Client: Which surface of the target does my nanobody cover? The target is a response regulator from an unclassified member of the Halobacteriales.

Target sequence: MASTDQTRVLLADDQAEIRLMLEAKFRQEGYEITAVEDGRECLDVLTDENTELPDLVILDVMMPRVDGFRALREIRETHELSIPVVMLTSRDQEEDTVRALDAGVTEYVTKPFSPRELIARLDRHL

Starting nanobody: QVQLVESGGGLVQAGGSLRLSCAASGRTSSIAVIGWFRQAPGKERDIVAAILIDIDSTYYADSVKGRFTISRDNAKNTVYLQMNSLKPEDTAVYYCNAVYDDDDTDLIGESWGQGTQVTVSS

Consultant: It covers a helical face from target A16 to Q28, plus the P112 to S114 loop and the helix start at P115 and R116. Numbering runs sequentially along each chain, not by an antibody scheme. All structures and outcomes here are computed by a prediction model, not measured in an assay.

Client: Characterise the binding outcome of L52A in CDR2.

Consultant: Improved binding is predicted, so we carry it forward. The leucine rests on target L20, which alanine only grazes. Binder D54 loses its salt bridge to target K25 and its packing against Q28 but gains a hydrogen bond to Q28, while binder V33 reaches E17 and Y59 reaches A16. Less bulk may let the surfaces settle together better.

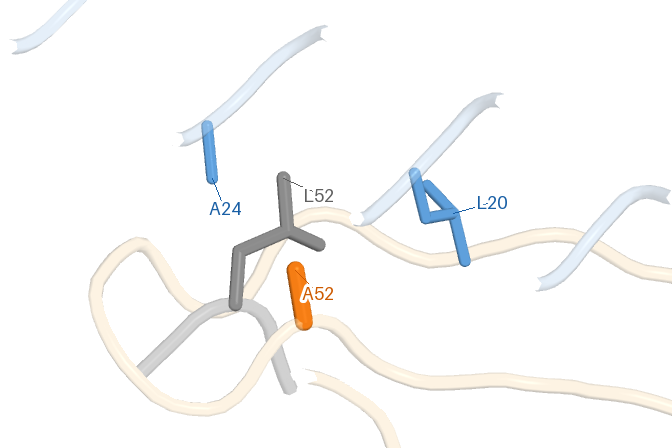
L52A near target L20 and A24, with the old side chain gray, the new one orange and target residues blue. In every panel, a dashed line is a polar contact in that particular model; the text counts only contacts that most of the models share.

Client: With A32E in CDR1, is binding tightened or loosened?

Consultant: Seemingly neither, in the model. Glutamate keeps alanine's contact with target M21 and adds a salt bridge to K25. The cost of stripping water from the charges may cancel the gain. We keep alanine.

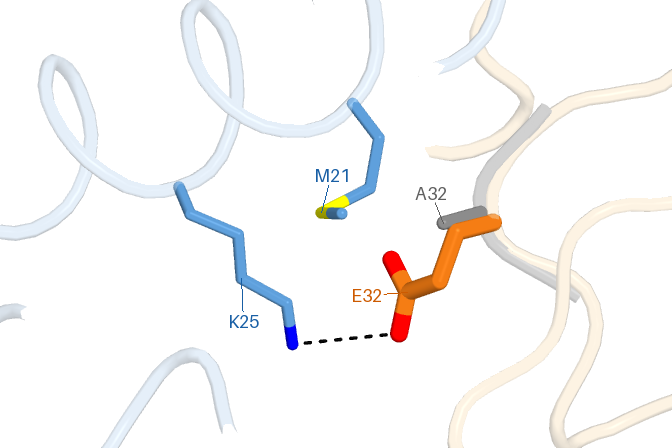
A32E with target M21 and K25.

Client: How would you describe the impact of A50S in CDR2?

Consultant: Strongly negative, by prediction. Alanine just brushes target L20, and with serine the model cannot place the binder reliably. A hydroxyl may be unwelcome beside that leucine, but so light a contact leaves the size of the drop unexplained.

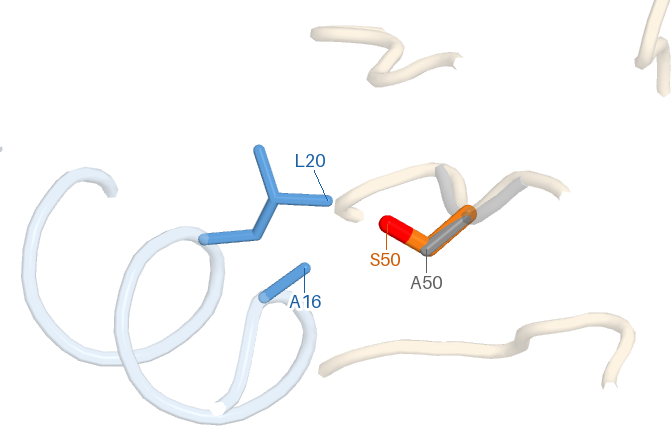
A50S laid onto the earlier design's pose, with target A16 and L20.

Client: Characterise the outcome of D106Y in CDR3.

Consultant: Impaired binding is expected. Aspartate hydrogen-bonds to target S114 through both backbone and side chain, and forms a salt bridge with R116. Tyrosine keeps only the backbone bond, and binder I108 loses touch with target P112. The short, charged side chain seems to suit this spot better.

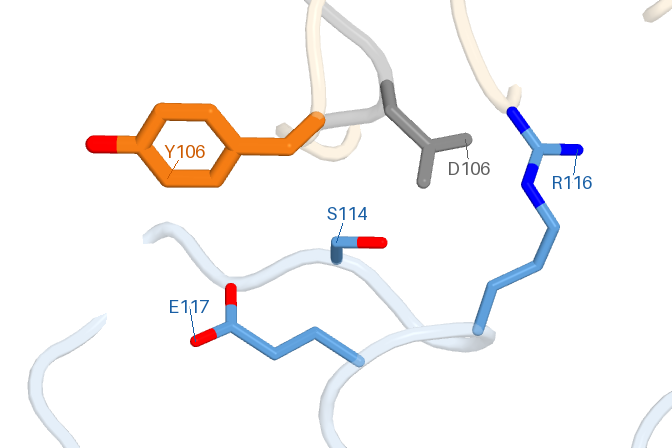
D106Y with target S114, R116 and E117.

Client: Does A32V tighten or loosen binding?

Consultant: Neither, as modelled. Valine touches target M21 just as alanine does, so the extra bulk finds no new partner. The best design so far still carries only L52A.

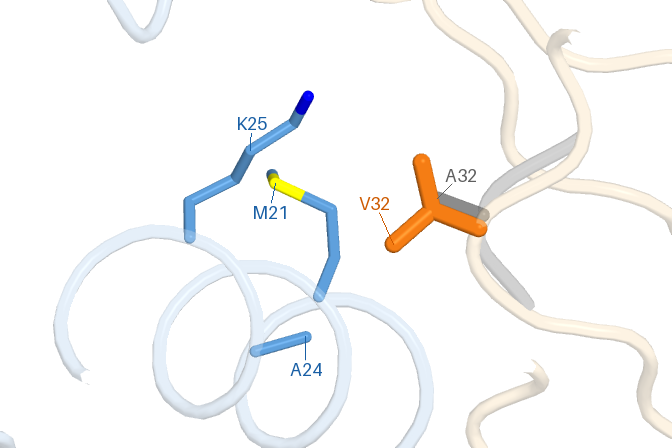
A32V with target M21, A24 and K25.

Client: What is the impact of D106V?

Consultant: Negative, the model suggests. Valine gives up the bonds to target S114 and R116, settling against M21, F113 and P115 and pairing its backbone with F113, much as binder I108 normally does. Binder D104 now bonds to S114, while L107 and I108 lose contacts. The loop appears to slip by two residues without its aspartate anchor.

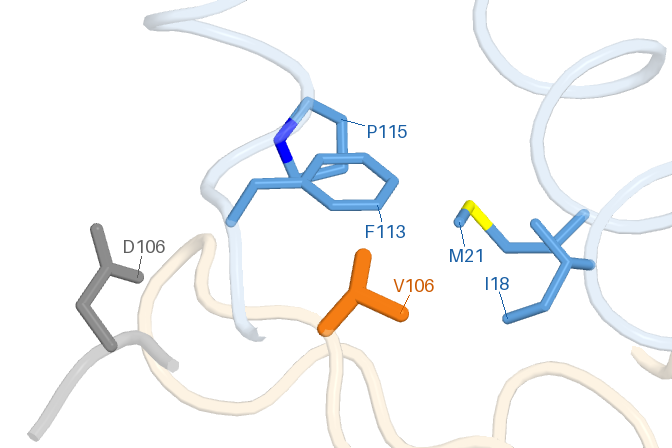
D106V with target I18, M21, F113 and P115, the old binder laid onto the new pose.

Client: Characterise the outcome of V33R in CDR1.

Consultant: Severely impaired binding is predicted. Valine nestles against target E17, L20 and M21, whereas arginine keeps only E17, without a salt bridge. The binder shifts, making new CDR3 contacts but losing those of CDR2 with target A16, A24 and Q28. A long, charged side chain probably cannot fit this largely nonpolar spot.

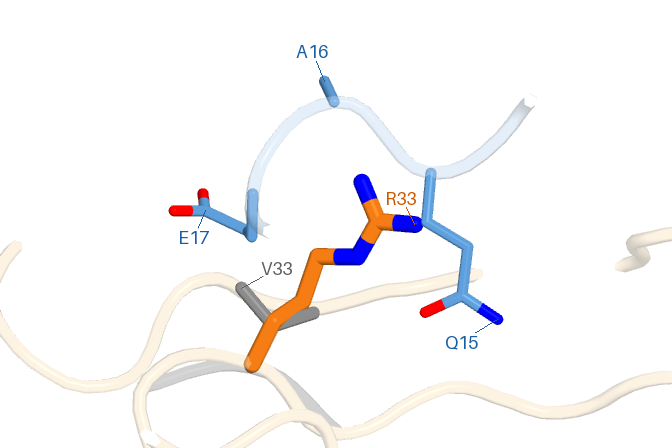
V33R with target Q15, A16 and E17, the old binder laid onto the new pose.

Client: With I55W in CDR2, is binding tighter or looser?

Consultant: About the same, by prediction. Tryptophan keeps isoleucine's contact with target A24, hydrogen-bonds to that residue's backbone and reaches R27. However, binder D54 loses its hydrogen bond to Q28, so the changes may offset each other. We keep isoleucine.

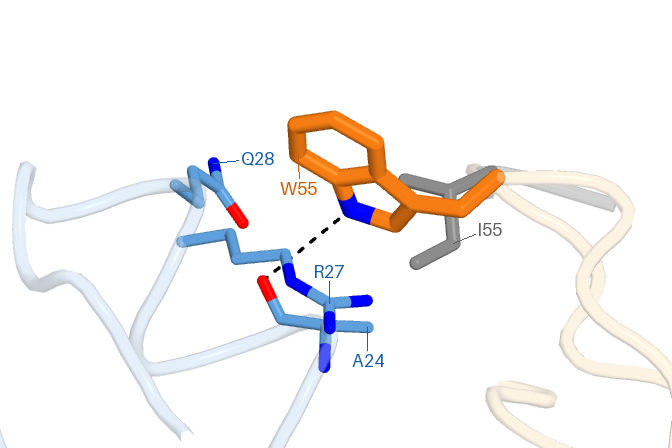
I55W with target A24, R27 and Q28.

Client: How would you describe the impact of I108M in CDR3?

Consultant: Negligible, in the model. Isoleucine lies against target M21, P112, F113 and P115, pairing its backbone with F113. Methionine keeps that pairing and trades P112 for I18. One sizeable hydrophobic side chain seems to stand in for another, and the best design so far is unchanged.

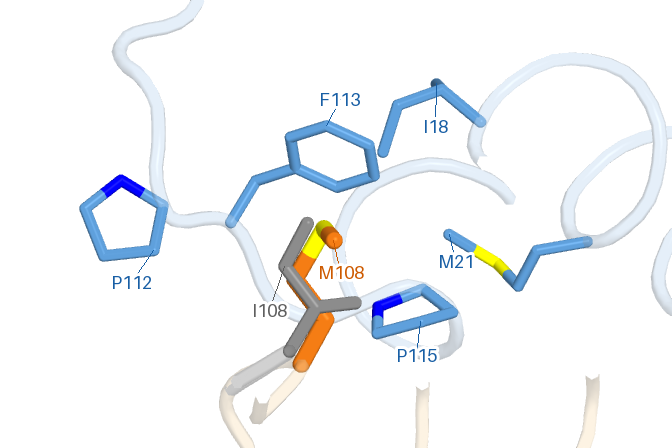
I108M with target I18, M21, P112, F113 and P115.

Client: Characterise the outcome of I108A.

Consultant: Predicted binding is greatly impaired. Alanine holds no lasting contact with the target, even through its backbone. Binder D106 loses a hydrogen bond to target S114, and L107 lets go of P112 and S114, despite a new salt bridge from binder D103 to R116. Filling this hydrophobic patch apparently steadies the surrounding loop.

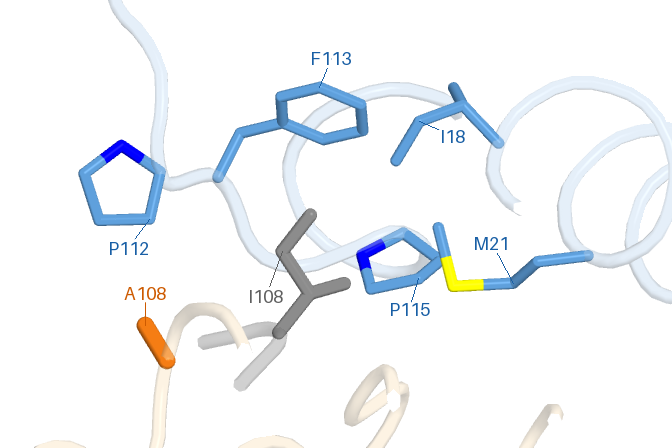
I108A with target I18, M21, P112, F113 and P115.

Client: Does D106P tighten or loosen binding?

Consultant: It loosens it, by the look of the prediction. Proline makes a backbone hydrogen bond with target S114 but cannot supply aspartate's side-chain bonds. Binder D103 takes over the R116 salt bridge, yet L107 and I108 lose contacts with the target loop. Like tyrosine and valine, proline suggests that the carboxylate matters at this exact position.

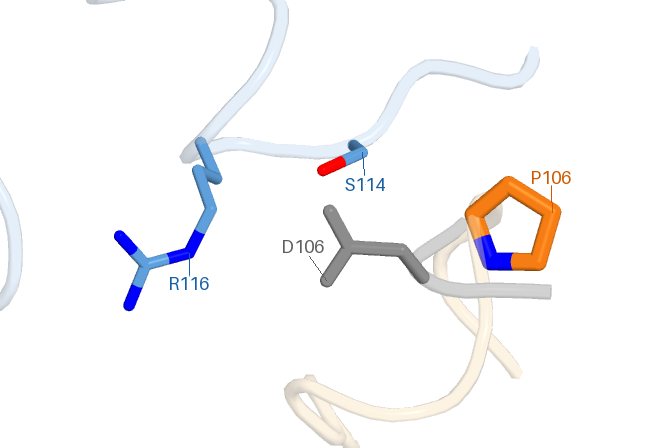
D106P with target S114 and R116.

Client: What is the impact of E110Q in CDR3?

Consultant: Positive, according to the model. The binder's glutamate sits close to target E17, placing two negative charges together. Glutamine is similar in size but neutral, and hydrogen-bonds to E17. Turning repulsion into attraction is the likely benefit, even though binder I108 loses contact with P112. The best design so far becomes L52A+E110Q.

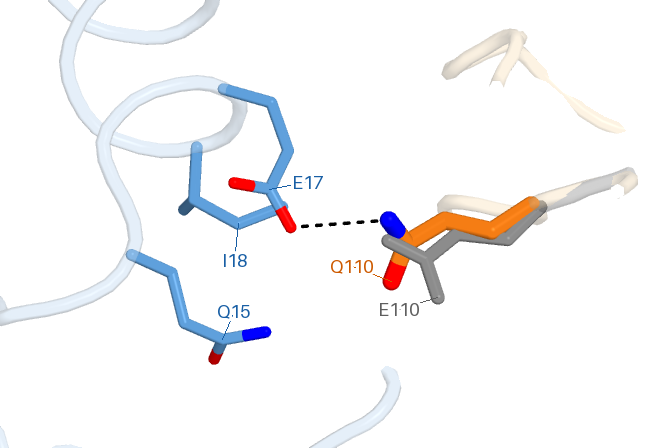
E110Q with target Q15, E17 and I18.

Client: Characterise the outcome of I108Y.

Consultant: Greatly improved binding is predicted. Tyrosine keeps the contacts with target M21 and F113 and the backbone pairing, gives up P115, and gains I18 and P112. Methionine also reaches I18 without benefit, so the broad, rigid ring probably fills the patch better than either aliphatic chain. We carry forward L52A+E110Q+I108Y.

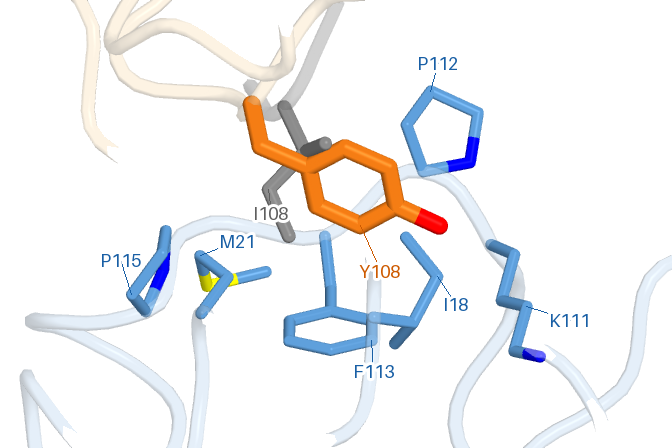
I108Y with target I18, M21, K111, P112, F113 and P115.

Client: With V33L, is binding tightened or loosened?

Consultant: Loosened, as modelled. Leucine retains target L20 but loses E17 and M21. The hydrogen bonds from binder D54 to Q28 and from binder Q110 to E17 also disappear. Leucine is hydrophobic too, so its greater length and different branching are the likely trouble.

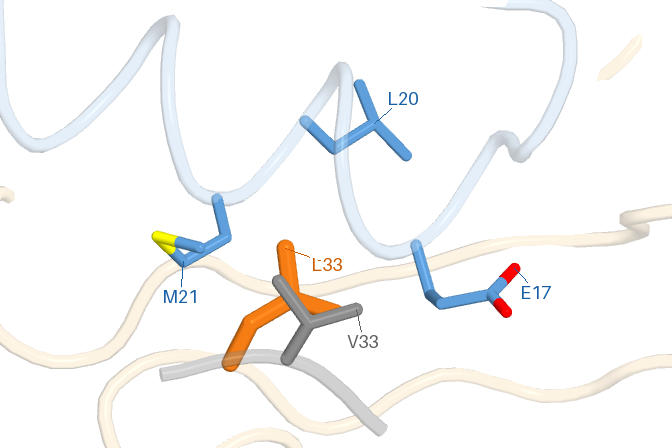
V33L with target E17, L20 and M21.

Client: How would you describe the impact of V33Q?

Consultant: Strongly negative, the model indicates. Glutamine touches target L20 and hydrogen-bonds to the backbone of E17 and M21, but loses valine's packing against those two. Binder D54 loses its bond to Q28, and Y59 moves from target A16 to L20. All three replacements suggest that this site prefers a compact side chain, with polarity adding to the penalty.

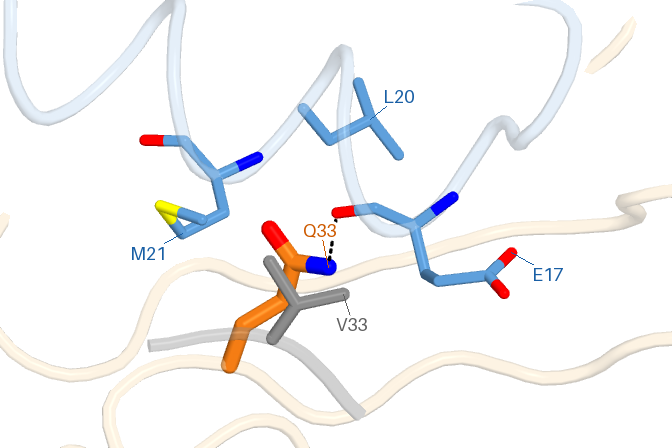
V33Q with target E17, L20 and M21.

Client: Which design comes out best overall?

Consultant: L52A+E110Q+I108Y, with a confidently modelled interface and predicted binding far better than the start.

Final sequence: QVQLVESGGGLVQAGGSLRLSCAASGRTSSIAVIGWFRQAPGKERDIVAAIAIDIDSTYYADSVKGRFTISRDNAKNTVYLQMNSLKPEDTAVYYCNAVYDDDDTDLYGQSWGQGTQVTVSS

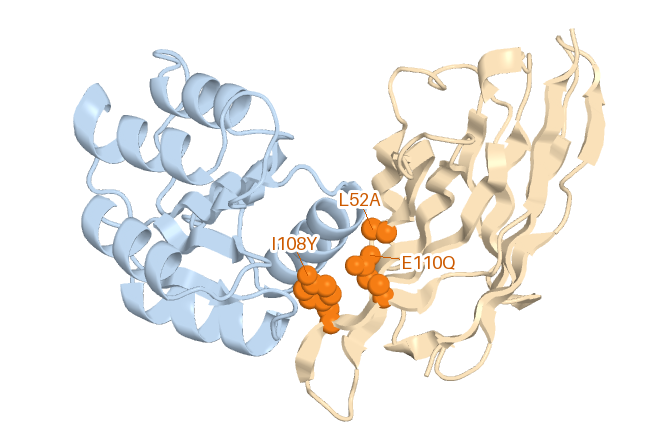
The whole final complex, with the target pale blue, the binder pale orange and side chains that differ from the start as orange spheres.

Client: So what does this target want from a binder?

Consultant: The predictions favor a large hydrophobic side chain at binder 108, tyrosine above the others tried, covering target I18, M21, P112 and F113 while its backbone pairs with F113. Beside it, binder L107 lies along the target loop, and aspartate at 106 holds S114 and R116. On the helix, they favor compact valine at binder 33, alanine at 50 and 52, and neutral glutamine at 110 facing target E17. Binder 32 and 55 tolerate the mutations tried, though extra bonds there bring no predicted gain. They argue against shrinking 108 to alanine, replacing the aspartate at 106, lengthening 33 or making it polar, putting serine at 50, and leaving a negative charge at 110.